# Nanobody mutations against a spore coat protein

The target was a spore coat protein, with this sequence: MRRKQFPDRTDWLSFFETWPDEGFERDMPIEYQDLTFRFENEEERFVVTMSLGVQEFSLKAIRKKDASVLGVYAFKTVRHVEIKKDRQHQKELLILLDGVERFVITIEITFLPSFCIMVKEHFSGE

The starting nanobody, numbered sequentially rather than by an antibody scheme, was: EVKLVESGGGLVQPGGSLRLSCAASGRISSISVTGWYRQTPGKQRDLVAGVTSDGEADYGDSVKGRFTISRDNTKNTVYLQMNSLKPEDTAVYYCAAHSLDLRRGRRYTYWGQGTQVTVSS

Predicted complex (target, then binder):
């Protein structure tokens, strides 16, 4: 069985524990849908927008205490997305972007317990 | 904006060695890969070697085993050690810094001015 390039409808509903802003079409492949999920942890609020058919994934993170923007990120050339952890107190994504030449870029996002984002470069055989 | 300053080119006999340096300044924290490219007249620039921020390196097939790319994070400088030089290594060598702007989802490539390496008997 071939590994999924992107998490499917059930995976995203489980991970975000909410419906996206617009309806989530059951009979349409995930890559044909533009989806926005709004969710939060104890300290932060998040807006995630994905248009995976055009290889785009964006994230806005906001601190609840004072509504300050912690970060706005736009990832393009998204090759692969993987849900690394989907547990009651641990929610983590891995996003793989095209790099230059034979290098790739990995982005690891932690949403639970608190917001963290890490960016690394790798040789593509890893 | 990233500024690159190259040095170390010159004339050398076959079998000789040169060490190229590429010092980076400006917004260097956004650089994902720094590389060396070379170009002969009438041809496209070819990748010679590249190194990630963590020190992982890759090389063009024609230079493997002869060239070594390395970085000094305290000086924000990337080096290309060129050993066992051959006449076919004659080219203008360019340093390139590839950066990723996560806020805009864009990639930028910054180039140095180039340094001539000539291998001739």
């Amino acid at each position: 069985m071939r590994r999924k390039q992107f998490p499917d409808r059930t995976d995203w509903l489980s991970f975000f524990e909410t419906w996206p802003d617009e309806g989530f079409e059951r009979d349409m492949p995930i890559e044909y849908q533009d989806l926005t999920f709004r969710f939060e942890n104890e300290e932060e609020r998040f807006v995630v927008t994905m248009s995976l058919g055009v290889q785009e994934f964006s994230l806005k993170a906001i601190r609840k205490k004072d509504a300050s923007v912690l970060g706005v990120y736009a990832f393009k050339t998204v090759r692969h997305v993987e849900i690394k952890k989907d547990r009651q107190h641990q929610k983590e994504l891995l996003i793989l972007l095209d790099g230059v030449e034979r290098f790739v870029i990995t982005i690891e996002i932690t949403f639970l317990p608190s917001f963290c984002i890490m960016v690394k470069e790798h040789f593509s055989g890893e | 904006e990233v500024k690159l300053v190259e040095s170390g080119g010159g004339l050398v006999q076959p079998g000789g060695s040169l060490r190229l340096s590429c010092a980076a300044s400006g917004r260097i924290s956004s650089i994902s890969v720094t590389g060396w490219y070379r170009q002969t007249p009438g041809k496209q620039r070819d990748l010679v070697a590249g190194v990630t921020s963590d020190g992982e390196a890759d090389y063009g097939d024609s230079v493997k085993g002869r060239f070594t790319i390395s970085r000094d994070n305290t000086k924000n400088t990337v080096y290309l050690q060129m050993n066992s030089l051959k006449p076919e290594d004659t080219a203008v060598y360019y340093c390139a810094a590839h950066s990723l702007d996560l806020r805009r989802g864009r990639r930028y490539t910054y180039w140095g001015q180039g340094t001539q390496v000539t291998v001739s008997s």

All structures and outcomes here were computed predictions, and none was measured in a lab.

## 1. G105A

G105A added a methyl group to a CDR3 glycine whose backbone hydrogen-bonded to that of target A74. Built from the starting nanobody, this candidate was predicted to be a far weaker binder.

It could not be placed reliably on the target. The loop may need a backbone shape that only glycine adopts easily, or lack room for a side chain. The starting nanobody remained the template, the best design so far.

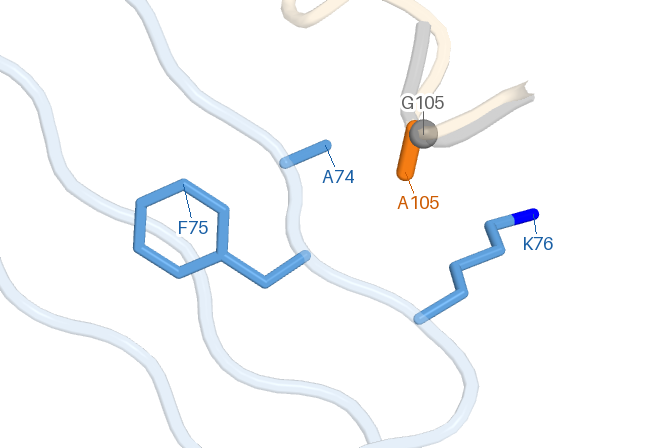
G105A overlaid on the template's pose, with the old residue in gray, the new one in orange and target A74, F75 and K76 in blue. In every panel, a dashed line is a polar contact in that particular model; the text goes by what most predictions agree on, which may be fewer bonds.

## 2. S32Y

S32Y enlarged a CDR1 serine that rested against target E121. In the prediction, it appeared to boost binding.

The tyrosine kept that contact, reached target G99, V100 and I105, and hydrogen-bonded to the V100 backbone. Its ring probably covered a nonpolar patch beyond serine's reach. This candidate became the template.

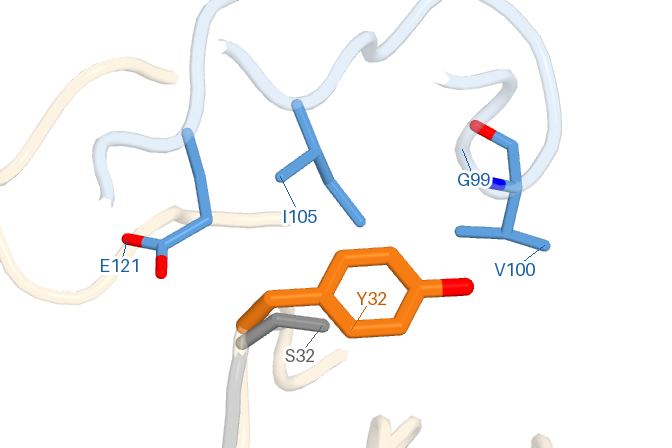
S32Y beside target G99, V100, I105 and E121.

## 3. V33L

V33L lengthened the neighboring valine, which lay against target V100 and F103. For this candidate, predicted affinity declined sharply.

No dependable binding arrangement emerged. Both side chains are hydrophobic, so the likely problem was fitting leucine's longer shape into a snug space.

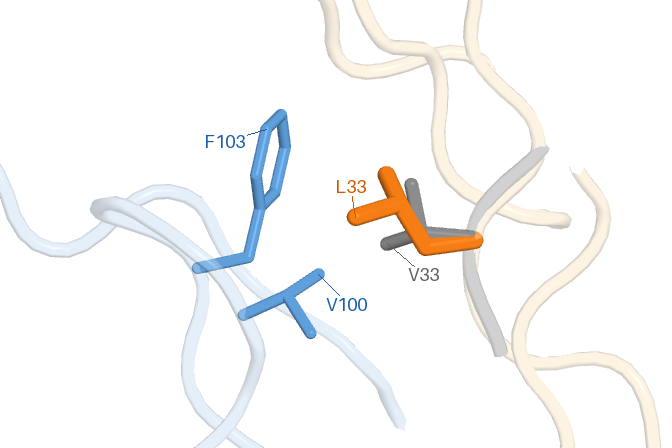
V33L with target V100 and F103.

## 4. V33P and R107K

V33P replaced the same valine, while R107K changed a CDR3 arginine that hydrogen-bonded to target T77 and the backbone of target D98. There was reason to expect much weaker binding.

The nanobody's placement became uncertain. Proline may have distorted CDR1, although this pair alone could not show which mutation was responsible.

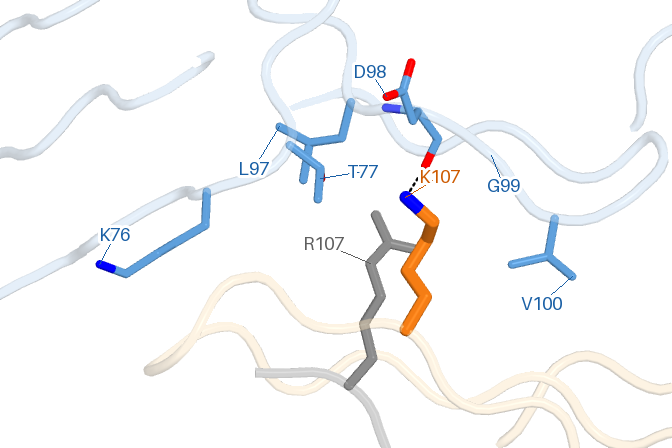
R107K near target K76, T77 and D98.

## 5. R104T

R104T removed a positive charge from a CDR3 position that only grazed target A74 and K76. The candidate was modelled as a stronger binder than the template.

Threonine made equally little contact. Elsewhere, binder E56 settled against target H122 and F123, binder D54 approached the like-charged target E121, and binder Y32 lost its hydrogen bond. These mixed shifts did not explain the gain. R104T was carried forward.

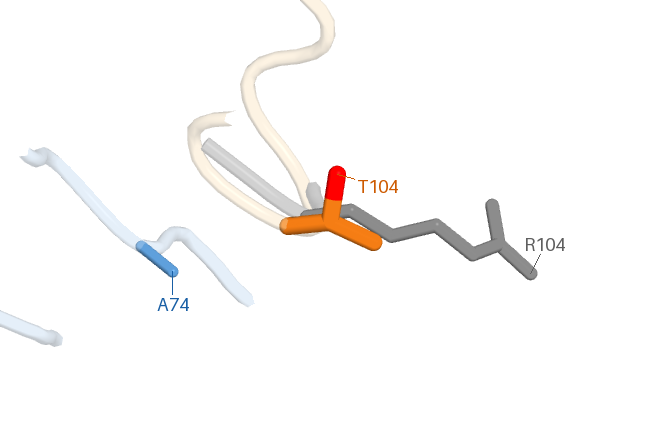
R104T next to target A74.

## 6. D54I and E56Q

Two CDR2 acids changed together: D54, near target E121, became isoleucine, and E56 became glutamine. E56 had touched target H122 and F123 and hydrogen-bonded to the latter's backbone. As computed, the pair appeared to compromise binding.

I54 only brushed the target, while Q56 kept the hydrogen bond and H122 contact but no longer packed against F123. That loss may have outweighed both the relief of charge repulsion and the return of binder Y32's hydrogen bond, but neither mutation was tested alone.

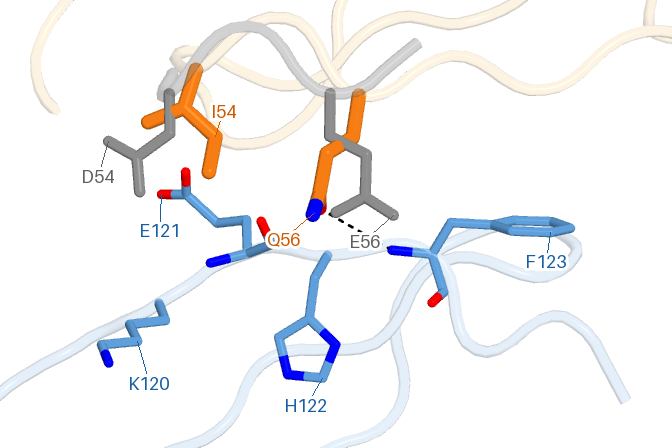
D54I and E56Q alongside target E121, H122 and F123.

## 7. R107T

R107T shortened the arginine that bonded to target T77 and the D98 backbone. The modelled affinity fell steeply.

Threonine made no consistent contact with the target. It can donate a hydrogen bond, but was probably too short to reach either partner.

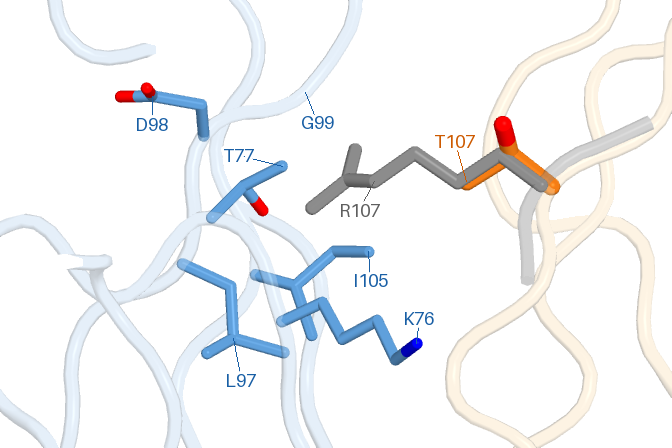
R107T with target T77, L97 and D98.

## 8. Y32N and D58W

Y32N removed the ring lying on target G99, V100, I105 and E121. D58W replaced a CDR2 aspartate that formed a salt bridge with target R102 and touched target F103 and F123. Binding was expected to be far weaker.

The complex had no reliable geometry. Lost ring packing, a lost charge pair or tryptophan's bulk could each have contributed.

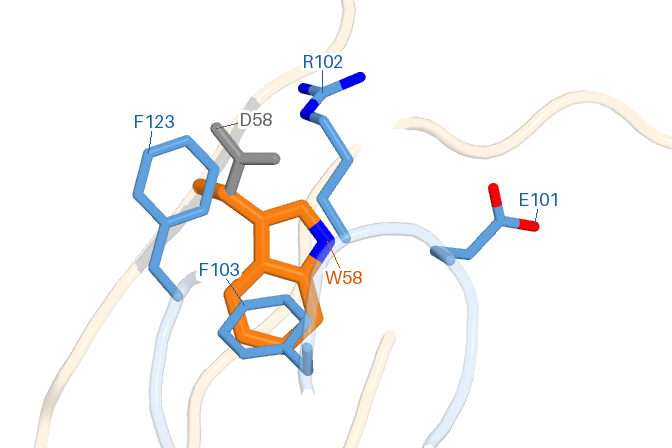
D58W overlaid on the template's pose, near target R102, F103 and F123.

## 9. Y32R and G50R

Arginine replaced both Y32, on the patch around target V100, and CDR2's G50, which scarcely met target F103. This candidate was predicted to be much the weaker binder.

No convincing fit was found. Two long, charged side chains may have been hard to accommodate near nonpolar surface, though their effects could not be separated here.

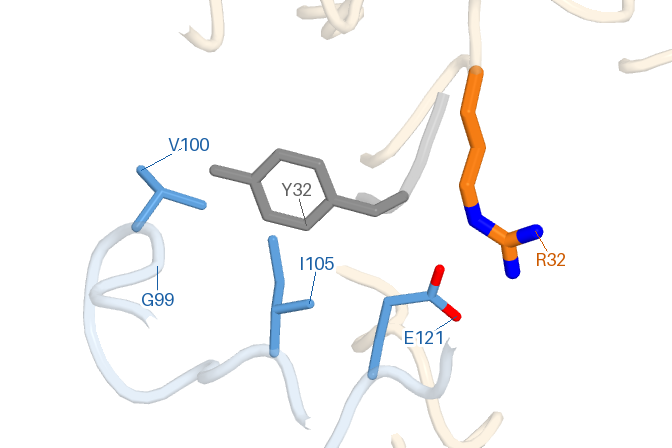
Y32R superimposed on the template's pose, with target V100, I105 and E121.

## 10. R106D and R107K

R106D reversed the charge of a CDR3 residue with no stable target contact, and R107K replaced the arginine bonded to target T77 and D98. In the model, the pair appeared to strengthen binding.

D106 formed a salt bridge with target K76, and K107 kept both hydrogen bonds. Binder Y32 regained its hydrogen bond and D54 left the vicinity of target E121, while binder E56 lost its packing. The new salt bridge was a plausible cause, though not isolated. Lysine's fit here also pointed to proline as the likelier problem in candidate 4. Both mutations joined the template.

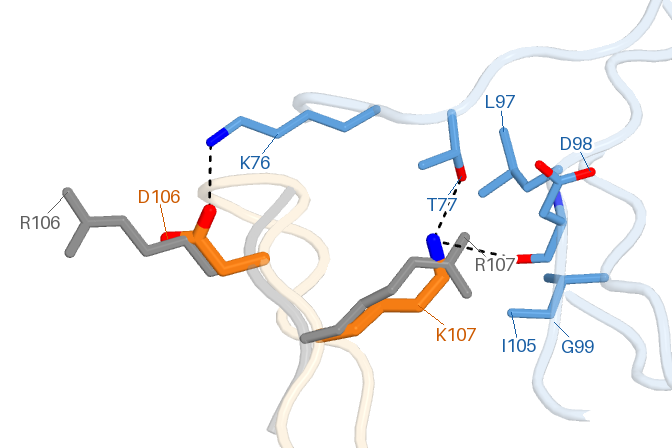
R106D and R107K beside target K76, T77 and D98.

## 11. D58I and R103Y

D58I removed the acid paired with target R102, while R103Y changed a CDR3 residue that skimmed target V72, Y73 and A74. Computed affinity dropped substantially.

The nanobody could not be positioned with confidence. Isoleucine cannot form a salt bridge, which offered a likely reason, but R103Y may also have mattered.

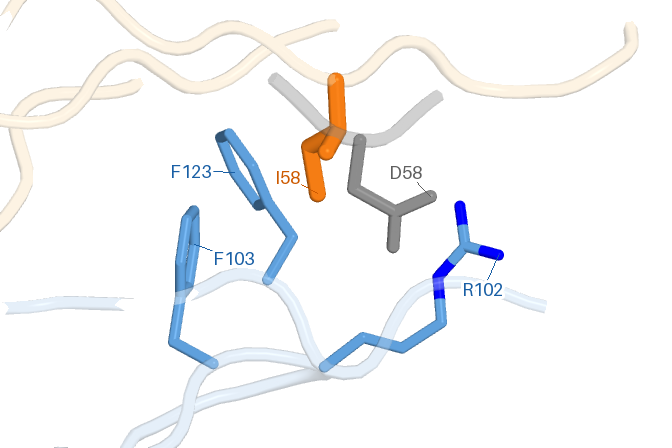
D58I with target R102, F103 and F123.

## 12. L102G

L102G stripped the side chain from a CDR3 leucine that nestled against target F75 and V119 and shared a backbone hydrogen bond with target A74. There was reason to expect a large loss of binding.

The backbone bond survived, but both side-chain contacts vanished. That bond apparently could not make up for the missing hydrophobic packing.

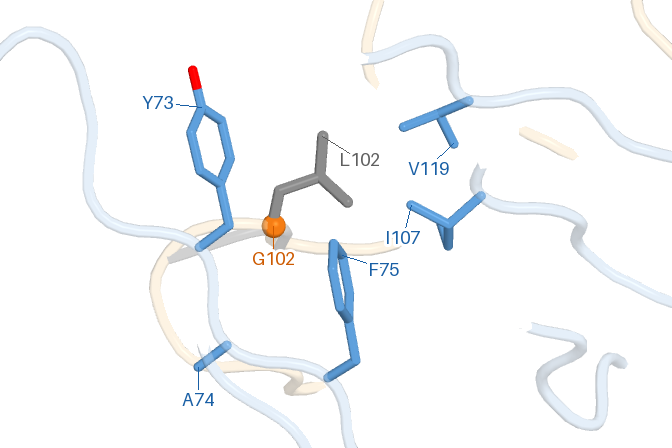
L102G near target A74, F75 and V119.

## 13. Y59F

Y59F removed the hydroxyl from a CDR2 tyrosine in marginal contact with target R102. The candidate was predicted to bind about as well as the template.

Phenylalanine was just as peripheral, suggesting that the hydroxyl contributed little. The template kept its tyrosine.

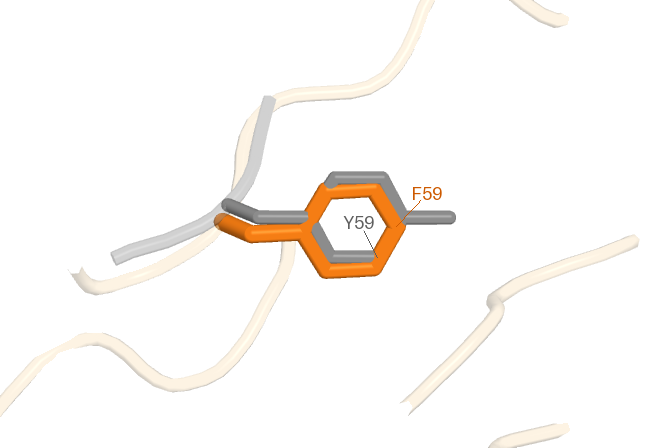
Y59F, with no target residue close enough to draw.

## 14. Y32E

Y32E put an acid in place of the tyrosine that covered target G99, V100, I105 and E121 and bonded to the V100 backbone. In the prediction, it appeared to compromise binding severely.

No trustworthy complex resulted. Glutamate would probably cover the nonpolar patch poorly and might also repel target E121.

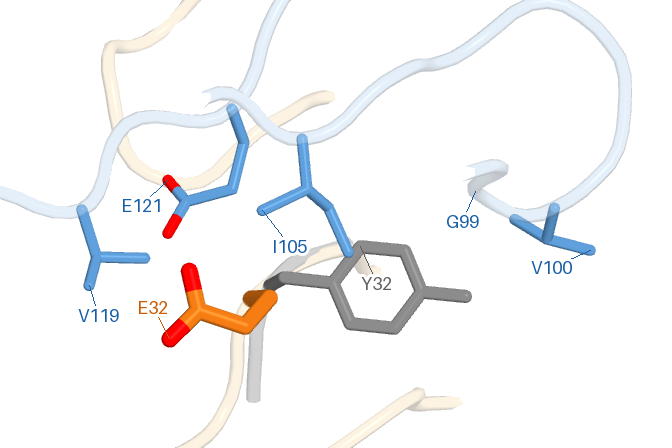
Y32E overlaid on the template's pose, beside target V100, I105 and E121.

## 15. H98V and K107Q

H98V changed a CDR3 histidine resting on target V100, and K107Q neutralized the lysine bonded to target T77 and D98. For this pair, predicted affinity declined.

V98 still touched target V100, and Q107 kept the bond to the D98 backbone but lost T77. Binder Y37 gained packing and a hydrogen bond with target E101, while binder V33 lost contact with target V100. The missing T77 bond may have mattered, as with R107T, but the two mutations' effects were entangled.

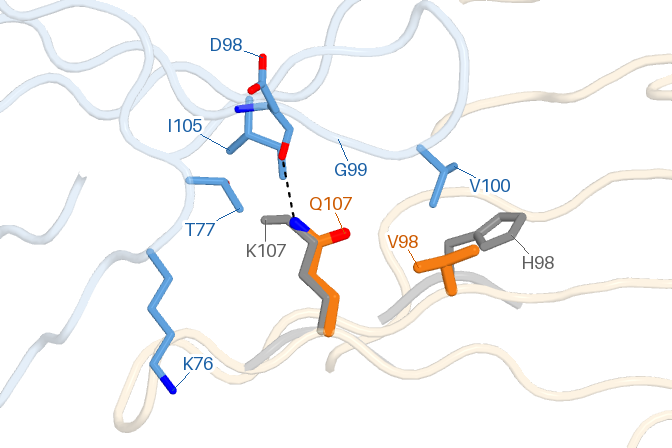
H98V and K107Q with target T77, D98 and V100.

## 16. L102P

L102P replaced the leucine that contacted target F75 and V119 and paired with the A74 backbone. Binding was expected to weaken greatly.

The binding mode was left unresolved. Proline lacks a backbone NH and leucine's reach, so it could have disrupted both backbone pairing and packing.

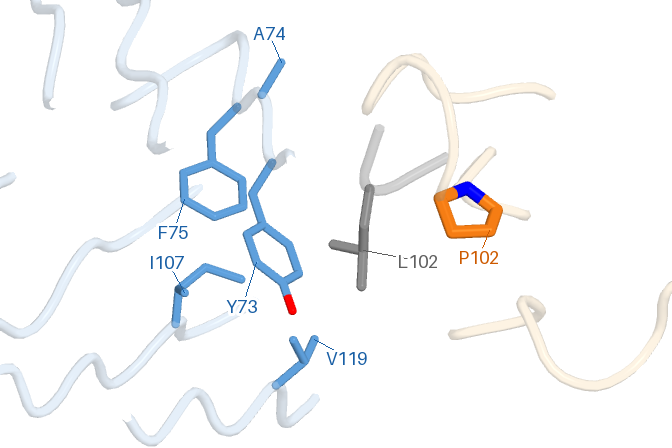
L102P superimposed on the template's pose, near target A74, F75 and V119.

## 17. H98W and L102I

H98W enlarged the histidine on target V100, while L102I moved the branch point of the leucine on target F75 and V119. The candidate was modelled as a far weaker binder.

Both positions kept their contacts, and I102 added target Y73. Binder Y32 lost its hydrogen bond, but Y37 and E56 gained contacts, and K64 no longer sat near the like-charged target R102. The contacts did not explain so large a drop; strain from either mutation was possible.

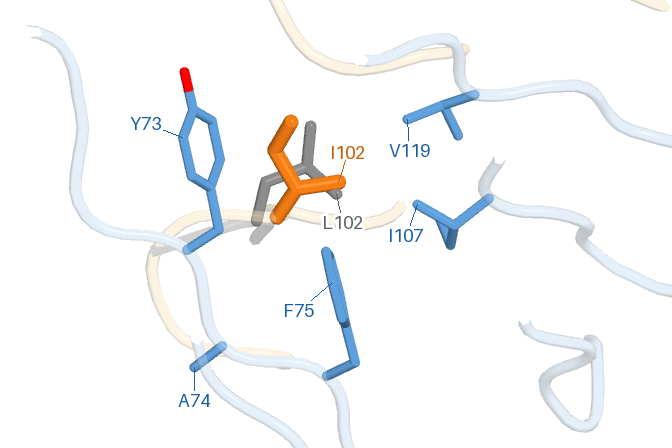
L102I among target Y73, A74, F75 and V119.

## 18. Y32R

Y32R, this time alone, replaced the tyrosine spanning target G99, V100, I105 and E121. As computed, it appeared to weaken binding drastically.

The nanobody had no well-defined placement, so this mutation could do that damage without G50R. With serine, glutamate and arginine all ranking below tyrosine, the site probably favored a broad, neutral ring.

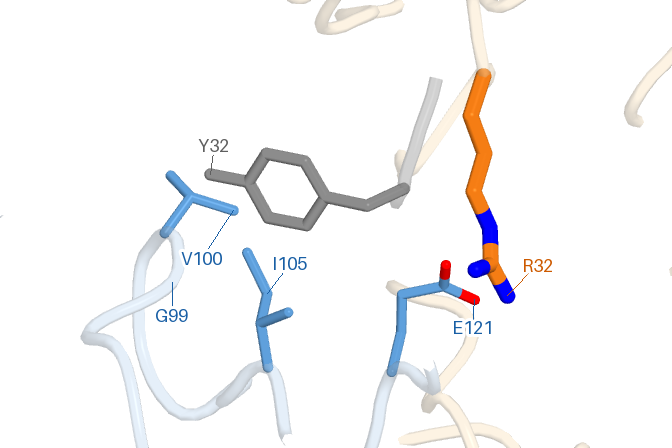
Y32R overlaid on the template's pose, with target G99, V100, I105 and E121.

## The best design

Candidate 10, carrying S32Y, R104T, R106D and R107K, ranked highest. It had a confidently modelled interface and was predicted to bind far better than the starting nanobody.

Its sequence was: EVKLVESGGGLVQPGGSLRLSCAASGRISSIYVTGWYRQTPGKQRDLVAGVTSDGEADYGDSVKGRFTISRDNTKNTVYLQMNSLKPEDTAVYYCAAHSLDLRTGDKYTYWGQGTQVTVSS

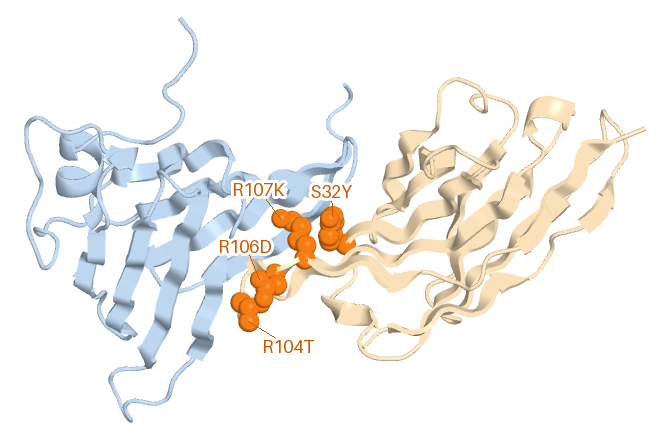
The final complex, with the target in pale blue, the nanobody in pale orange and side chains that differ from the start as orange spheres.

## What this target wants from a binder

The predictions favored closely fitted cover for the target's nonpolar strand residues. In the binder, that meant tyrosine at 32 over target V100 and I105, a compact valine at 33 against target V100 and F103, and leucine at 102 against target F75 and V119. Binder L102 and G105 also held target A74 through backbone hydrogen bonds.

Around that core, the favored design matched the target's polar groups. Binder aspartates at 58 and 106 paired with target R102 and K76, respectively, though neither was changed alone. Binder position 107 suited a long, positive hydrogen-bond donor, lysine or arginine, that reached both target T77 and the D98 backbone. At the binder's edge, threonine was preferred to arginine at 104, and 59 tolerated phenylalanine.

The predictions argued against a charge at binder position 32, extra bulk at 33 or 105, glycine or proline at 102, and a short side chain at 107. At the closely fitted positions 33 and 105, one added carbon was enough for a large predicted loss of binding.